Researcher: The target is a bacterial BrnT family toxin: MAGELDWEAALVWVDDRFEYNETRMIALAPKTEILYYVAFVDRGDVRRIISLRRANRREVKHYVENL

The starting binder is a nanobody, numbered sequentially along its chain: DVQLVESGGGLVQPGGSLRLSCAYSGSIYSILLMDWYRQAPGKERELVAGILFGDENPADSTNYADSVKGRFTISRDSAKNTVYLQMNSLKPEDTAVYYCNAMYLRRSGGGSYWGQGTQVTVSS

Everything said here about structures and binding comes from computation, not experiment.

The first design mutates the binder's Asp55 to Met, Leu105 to Phe and Gly110 to Phe. Asp55 in CDR2 forms a salt bridge with the target's Arg54. In CDR3, Leu105 rests against target Pro30, Glu33, Ile34 and Tyr63, while Gly110 grazes Tyr63 and Leu67. Is the binder stickier?

Modeller: No, it is predicted to be far less sticky, with no reliable placement on the target. Losing a charge pair or crowding CDR3 with two rings could each be responsible.

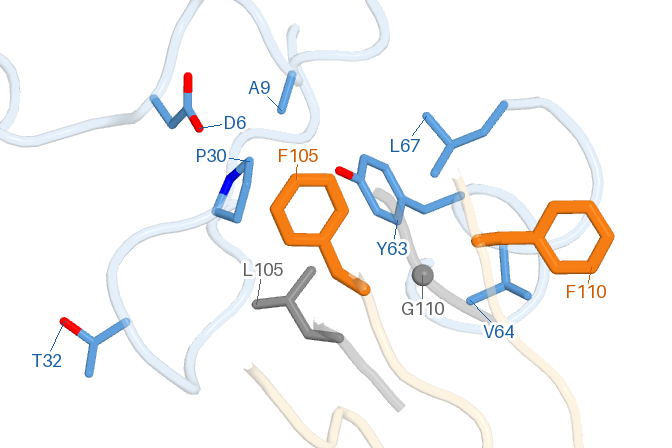
Leu105 to Phe and Gly110 to Phe near target Pro30, Tyr63 and Leu67, with old side chains gray, new ones orange and target residues blue. Dashes in these pictures mark polar contacts in a single prediction; the description keeps to bonds found in a majority of the models.

Researcher: Next come Ser30 to Asn, Gly54 to Tyr and Leu105 to Met. Ser30 in CDR1 hydrogen-bonds to the backbone of target Glu33, and Gly54 in CDR2 skims target Arg54. More or less avid binding?

Modeller: Apparently neither; predicted binding looks unchanged. Asn30 bonds to the target's Thr32 backbone instead. Tyr54 meets target Ile34, Leu35, Arg54 and Val60 and adds hydrogen bonds, but Met105 loses target Ile34, and binder Phe53 loses its backbone bond to Arg54. Gains and losses may cancel, and the parent stays.

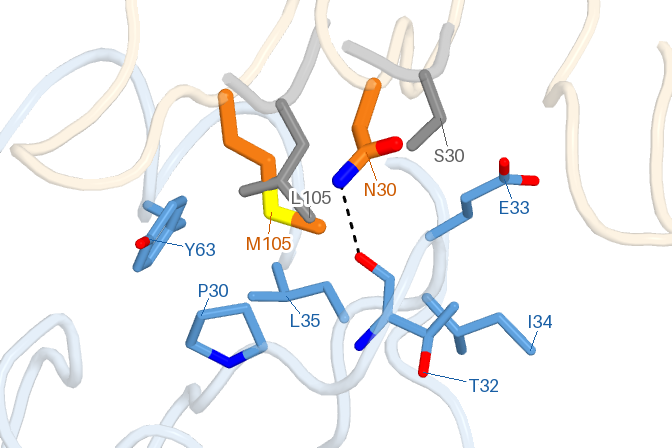
Leu105 to Met and Ser30 to Asn beside target Pro30, Thr32, Glu33 and Tyr63.

Researcher: Take Ser30 to Arg, Asp35 to Trp and Gly54 to Gln. Asp35 in CDR1 forms salt bridges with target Arg57 and Lys61. True or false: the binder becomes weaker.

Modeller: True, much weaker in the prediction, and its position is uncertain. A bulky, neutral indole cannot balance those two positive charges, though the other mutations may contribute.

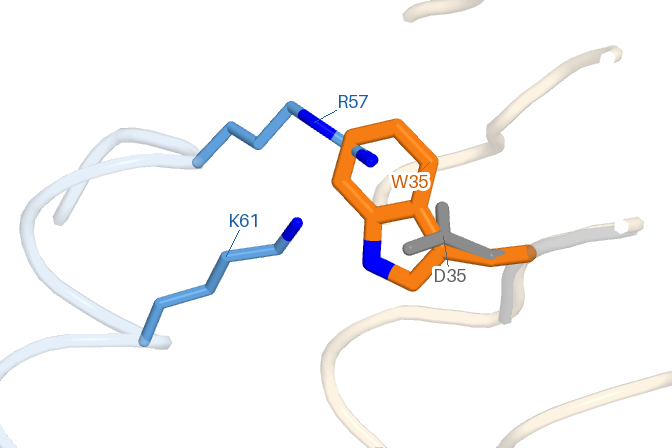
Asp35 to Trp, overlaid on the parent's pose, near target Arg57 and Lys61.

Researcher: Do Leu33 to Ala and Asp55 to Leu sacrifice binding strength? Leu33 in CDR1 lies against Arg57, Val60 and Lys61 of the target's helix, and Asp55 pairs with target Arg54.

Modeller: Yes, a great deal of predicted strength goes, and no dependable pose emerges. Alanine probably covers too little of the helix, while leucine offers Arg54 no polar partner.

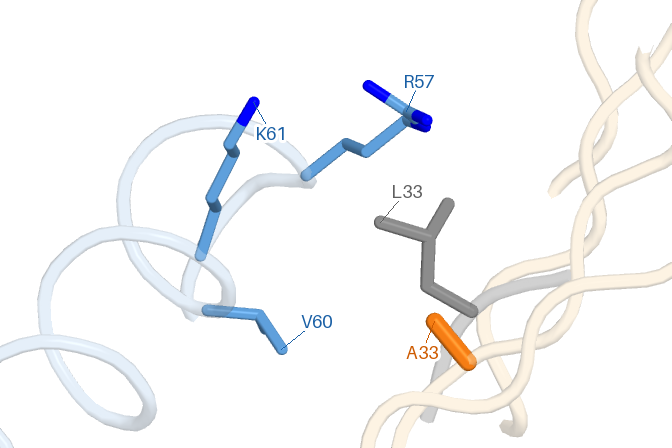
Leu33 to Ala facing target Arg57, Val60 and Lys61.

Researcher: Do Ser30 to Glu and Gly54 to Leu, beside target Glu33 and Arg54 respectively, make it stickier?

Modeller: No, much less sticky, as modelled, without a convincing arrangement. Glu30 may be repelled by the target's Glu33. Leucine may also suit position 54 poorly, though size alone is no explanation, since tyrosine is accommodated there.

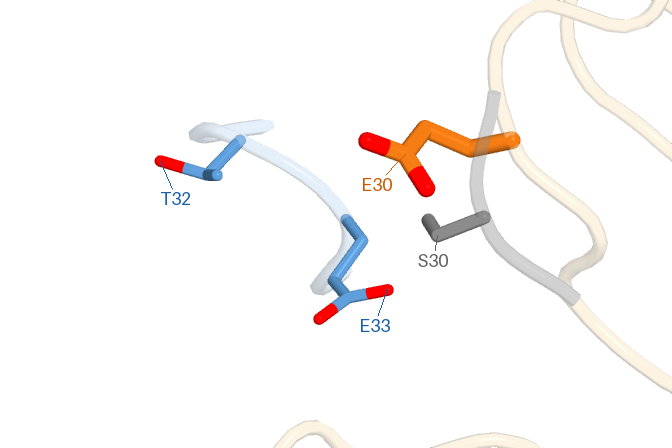
Ser30 to Glu beside target Thr32 and Glu33.

Researcher: Now Ser30 to Asn, Met103 to Leu and Gly109 to Asn. In CDR3, Met103 leans on target Lys61 and Val64, and Gly109 brushes Tyr63 and Leu67. More or less avid?

Modeller: Less avid, the prediction suggests, and the pose is unsettled. Asn30 appears in an earlier neutral design, so suspicion leans toward CDR3. Branched leucine may fit the helix less well than flexible methionine.

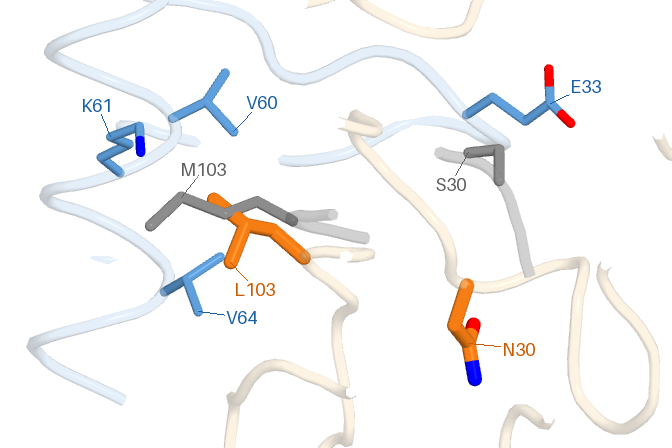
Met103 to Leu and Ser30 to Asn with target Glu33, Lys61 and Val64.

Researcher: Consider Leu52 to Glu and Leu105 to Ser. Leu52 in CDR2 touches target Asn56 and Arg57, and Leu105 sits between Pro30 and Tyr63. True or false: binding weakens.

Modeller: True, it is predicted to weaken, and the binder has no clear placement. Serine gives up most of leucine's nonpolar surface, a likely cost. Any attraction between Glu52 and the target's arginines seems insufficient to compensate.

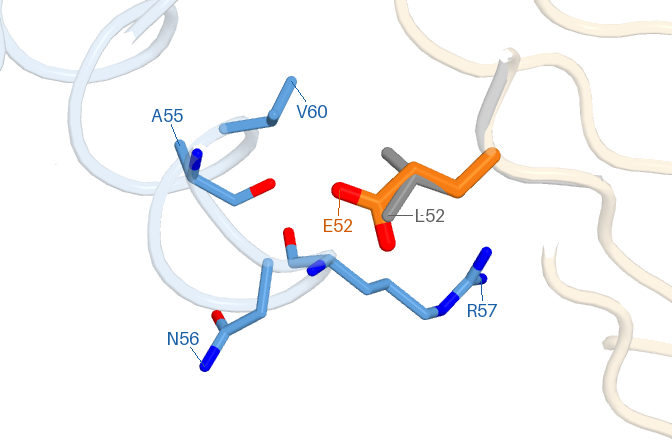
Leu52 to Glu, overlaid on the parent's pose, near target Asn56 and Arg57.

Researcher: Do Ser30 to Met, by target Glu33, and Leu33 to Thr, on the target's helix, sacrifice strength?

Modeller: Yes, the computed loss is large, and the pose cannot be trusted. Threonine is shorter and more polar than leucine, so it may cover Val60 poorly. Methionine also removes serine's hydroxyl.

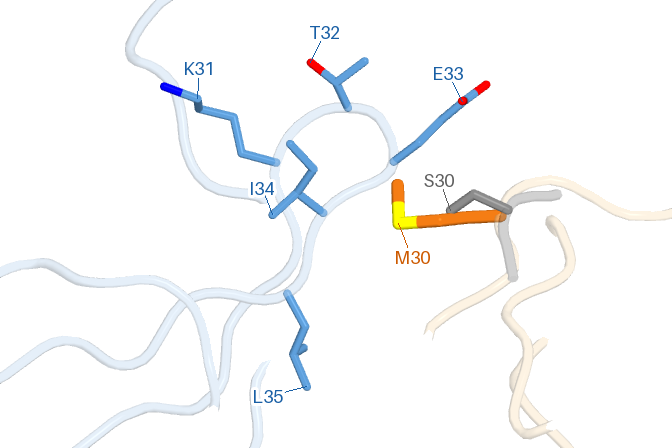
Ser30 to Met, overlaid on the parent's pose, beside target Thr32, Glu33 and Ile34.

Researcher: What about Leu33 to Ile, Leu105 to Ile and Gly111 to Arg? Both leucines have several target neighbours, while Gly111 in CDR3 hardly reaches target Val64. Stickier?

Modeller: No, less sticky in the model. Ile33 keeps its partners and Arg111 stays marginal, but Ile105 retains only target Tyr63, losing Pro30, Glu33 and Ile34. Branching closer to the backbone probably shortens its reach.

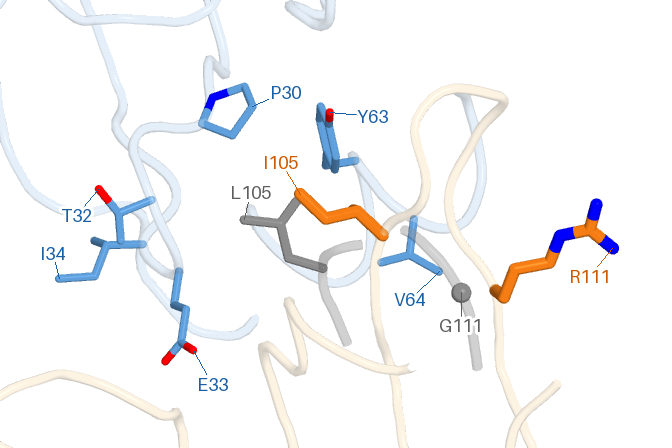
Leu105 to Ile and Gly111 to Arg near target Pro30, Ile34, Tyr63 and Val64.

Researcher: Next are Gly109 to Asn, Gly111 to Tyr and Ser112 to Thr, all in light contact with the target's Tyr63, Val64 or Leu67. More or less avid?

Modeller: Apparently neither; computed binding holds steady and the parent remains. All three stay peripheral, which may explain the tolerance, although binder Leu33 slips off target Lys61. Asn109 being tolerated here also points toward Leu103 in the earlier loss.

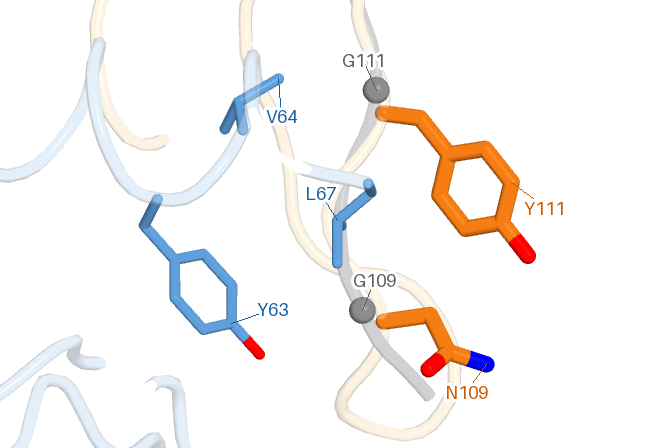
Gly109 to Asn and Gly111 to Tyr near target Tyr63, Val64 and Leu67.

Researcher: Try Phe53 to Trp, Leu105 to Phe and Gly110 to Leu. Phe53 in CDR2 makes a backbone hydrogen bond to target Arg54, and the other two flank target Tyr63. True or false: it becomes weaker.

Modeller: True, far weaker by prediction, with no credible pose. This again combines Phe105 with a large residue at 110, suggesting crowding, though Trp53 could also disturb CDR2.

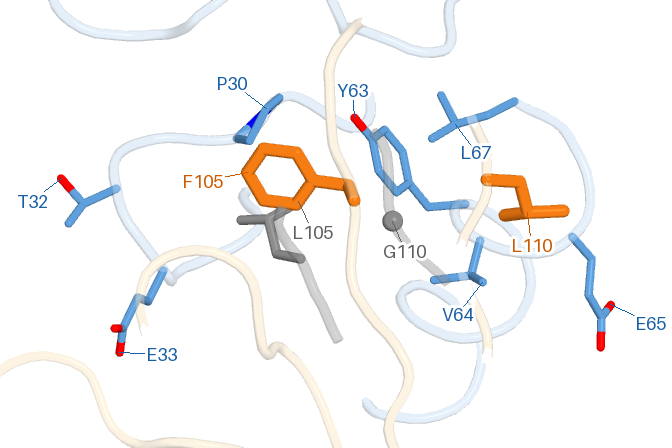
Leu105 to Phe and Gly110 to Leu around target Pro30, Tyr63 and Val64.

Researcher: Do Asp55 to Asn and Pro58 to Tyr sacrifice strength? Asp55 has its salt bridge to target Arg54, and Pro58, also in CDR2, has no lasting contact.

Modeller: No, predicted strength improves, and this becomes the parent. Asn55 settles against target Ile34, and Tyr58 against Tyr36 and Arg54. Binder Leu52 and Ala59 gain backbone hydrogen bonds to Arg54. The ring and the new bonds plausibly outweigh the salt bridge, but neither mutation is tested alone.

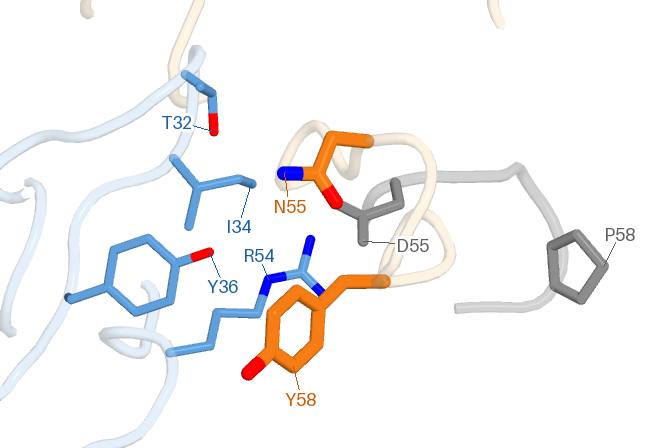
Asp55 to Asn and Pro58 to Tyr against target Ile34, Tyr36 and Arg54.

Researcher: On that parent, do Asp35 to Asn and Gly109 to Tyr make it stickier? Asp35 pairs with target Arg57 and Lys61, and Gly109 skirts Tyr63 and Leu67.

Modeller: No, predicted stickiness falls sharply and the placement becomes doubtful. Asparagine keeps aspartate's shape without its charge, so the charge probably matters here, although Tyr109 may share the blame.

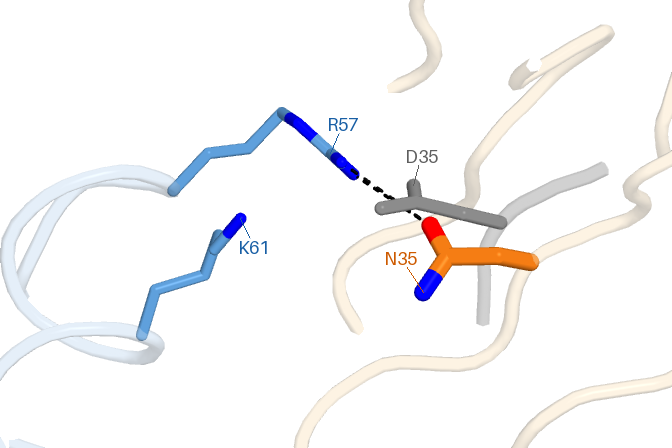
Asp35 to Asn facing target Arg57 and Lys61.

Researcher: Now Gly54 to Trp and Ser112 to Trp. Gly54 just brushes target Ile34 and Arg54, and Ser112 brushes Val64. More or less avid?

Modeller: Much less avid, the model suggests. The tryptophans contact target Arg54 and Val64, but binder Leu52 and Phe53 lose their backbone bonds to Arg54, and Tyr58 leaves target Tyr36. The added bulk seems to displace CDR2.

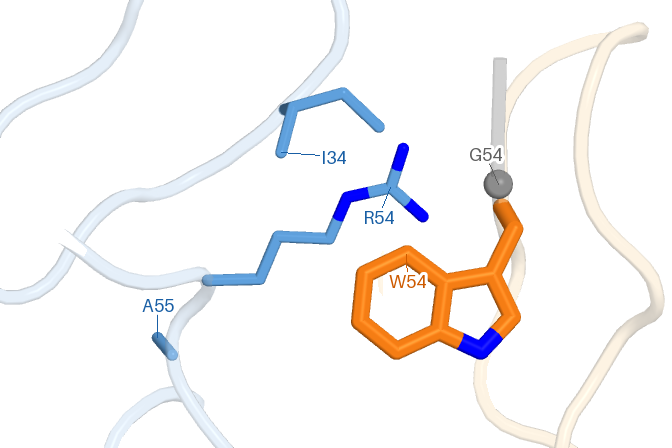
Gly54 to Trp near target Ile34, Arg54 and Ala55.

Researcher: Take Ser30 to Ala, Leu52 to Arg and Gly110 to Ala. In this parent, Ser30 simply touches target Glu33, Leu52 contacts Asn56 and bonds to Arg54, and Gly110 skims Tyr63, Val64 and Leu67. True or false: the binder weakens.

Modeller: False, it is predicted to be stronger, and all three carry forward. Ala30 keeps its contact, and Ala110 nestles against target Tyr63 and Val64. Arg52 hydrogen-bonds to the target's Ala55 backbone and lies along Asn56 and Arg57. These gains may outweigh its proximity to positively charged Arg54 and the loss of binder Leu33's contact with Val60.

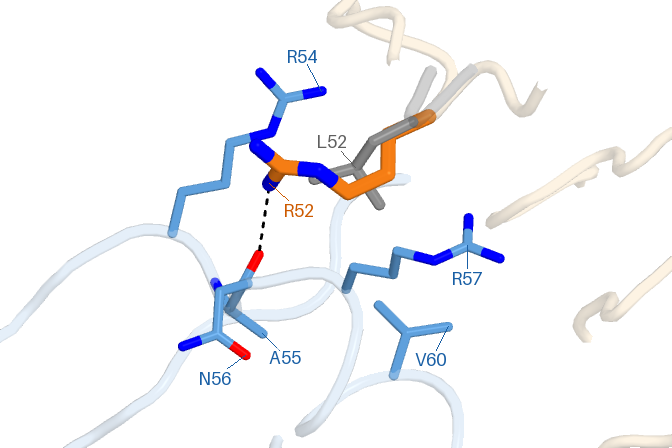
Leu52 to Arg among target Arg54, Ala55, Asn56 and Arg57.

Researcher: Do Ala30 to Ser, beside target Glu33, and Tyr58 to Val, against Tyr36 and Arg54, sacrifice strength?

Modeller: No, predicted strength is preserved, and the parent stays. Ser30 still touches Glu33, and Val58 trades target Tyr36 for Ile34. Binder Leu33 regains Val60, while Leu105 loses Pro30 and Ala110 loses Tyr63. A ring at 58 seems dispensable.

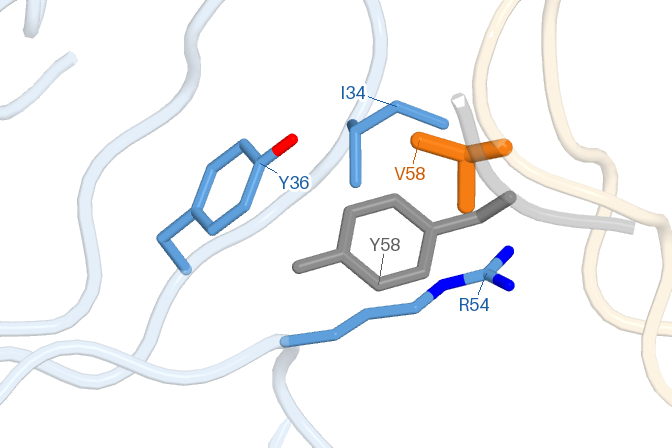
Tyr58 to Val near target Ile34, Tyr36 and Arg54.

Researcher: Do Ala110 to Leu and Gly111 to Asp make it stickier? Ala110 abuts target Tyr63 and Val64, and Gly111 grazes Val64.

Modeller: No, far less sticky in the prediction, with no settled pose. Each design with a large residue at 110 fares badly, suggesting limited room, though aspartate beside nonpolar Val64 could also hurt.

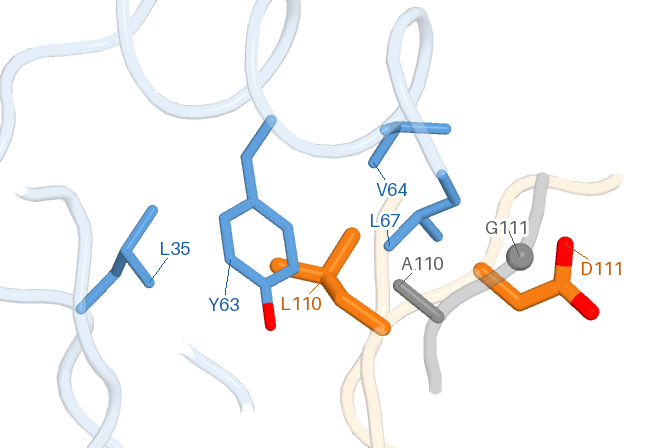
Ala110 to Leu and Gly111 to Asp by target Tyr63, Val64 and Leu67.

Researcher: Next, Leu32 to Asp, Leu33 to Asn and Ala59 to Asn. The CDR1 leucines cover target Arg57, Val60 and Lys61, and Ala59's backbone bonds to Arg54. More or less avid?

Modeller: Far less avid, as computed, and the binder's location is unclear. Polar groups against Val60 and the hydrocarbon stems of Arg57 and Lys61 would probably shed water with little in return.

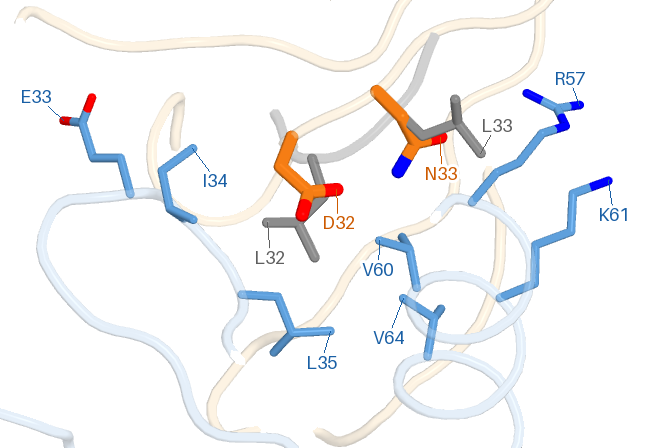
Leu32 to Asp and Leu33 to Asn, overlaid on the parent's pose, near target Arg57, Val60 and Lys61.

Researcher: Consider Tyr29 to Leu, Tyr58 to Phe and Met103 to Trp. Tyr29 in CDR1 scarcely meets target Glu33, Tyr58 rests on Tyr36 and Arg54, and Met103 on Lys61 and Val64. True or false: binding weakens.

Modeller: False; predicted binding barely shifts, so the parent stands. Leu29 stays marginal, Phe58 keeps both partners without the hydroxyl, and Trp103 adds target Glu65. Position 103 apparently has room for bulk.

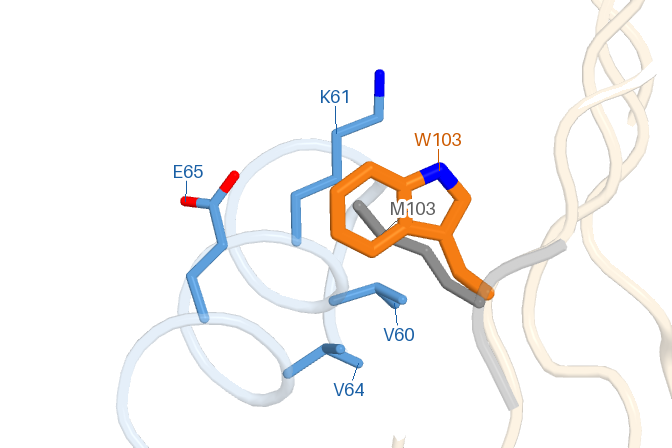
Met103 to Trp against target Lys61, Val64 and Glu65.

Researcher: Which design is best overall?

Modeller: The one carrying Ser30 to Ala, Leu52 to Arg, Asp55 to Asn, Pro58 to Tyr and Gly110 to Ala. It is predicted to bind far better than the start, with moderate confidence in its interface: DVQLVESGGGLVQPGGSLRLSCAYSGSIYAILLMDWYRQAPGKERELVAGIRFGNENYADSTNYADSVKGRFTISRDSAKNTVYLQMNSLKPEDTAVYYCNAMYLRRSGAGSYWGQGTQVTVSS

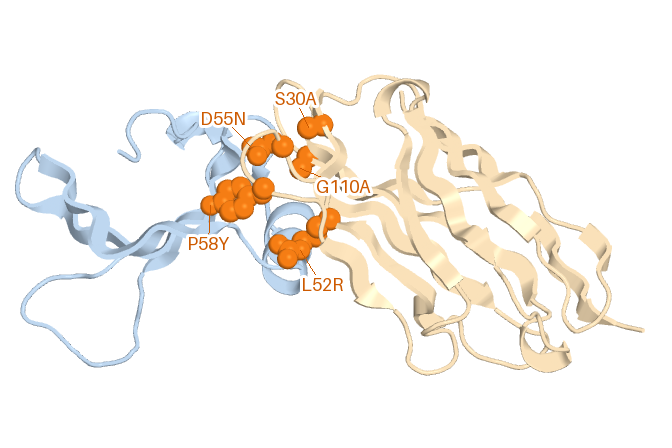
The final complex, with the target pale blue, the binder pale orange and mutated side chains as orange spheres.

Researcher: What does this target want from a binder?

Modeller: Mutations always come in groups here, so individual preferences are inferences. Along the target's helix, the predictions favor leucines at binder positions 32 and 33, a negative Asp35 facing Arg57, and Met or Trp at 103 over Lys61 and Val64. Near target Pro30 and Tyr63, they favor Leu or Met at 105 and a small Ala at 110.

Around target Arg54, they favor backbone hydrogen bonds from binder Phe53 and Ala59, with Arg52 reaching Ala55, polar Asn55 bonding to Thr32, and Tyr, Phe or Val at 58. Ala or Ser suits position 30, and glycine is the safest choice at 54.

They argue against shrinking the interface leucines or making them polar, neutralizing Asp35, placing long side chains at 30 or greasy ones at 55, and crowding 105 and 110.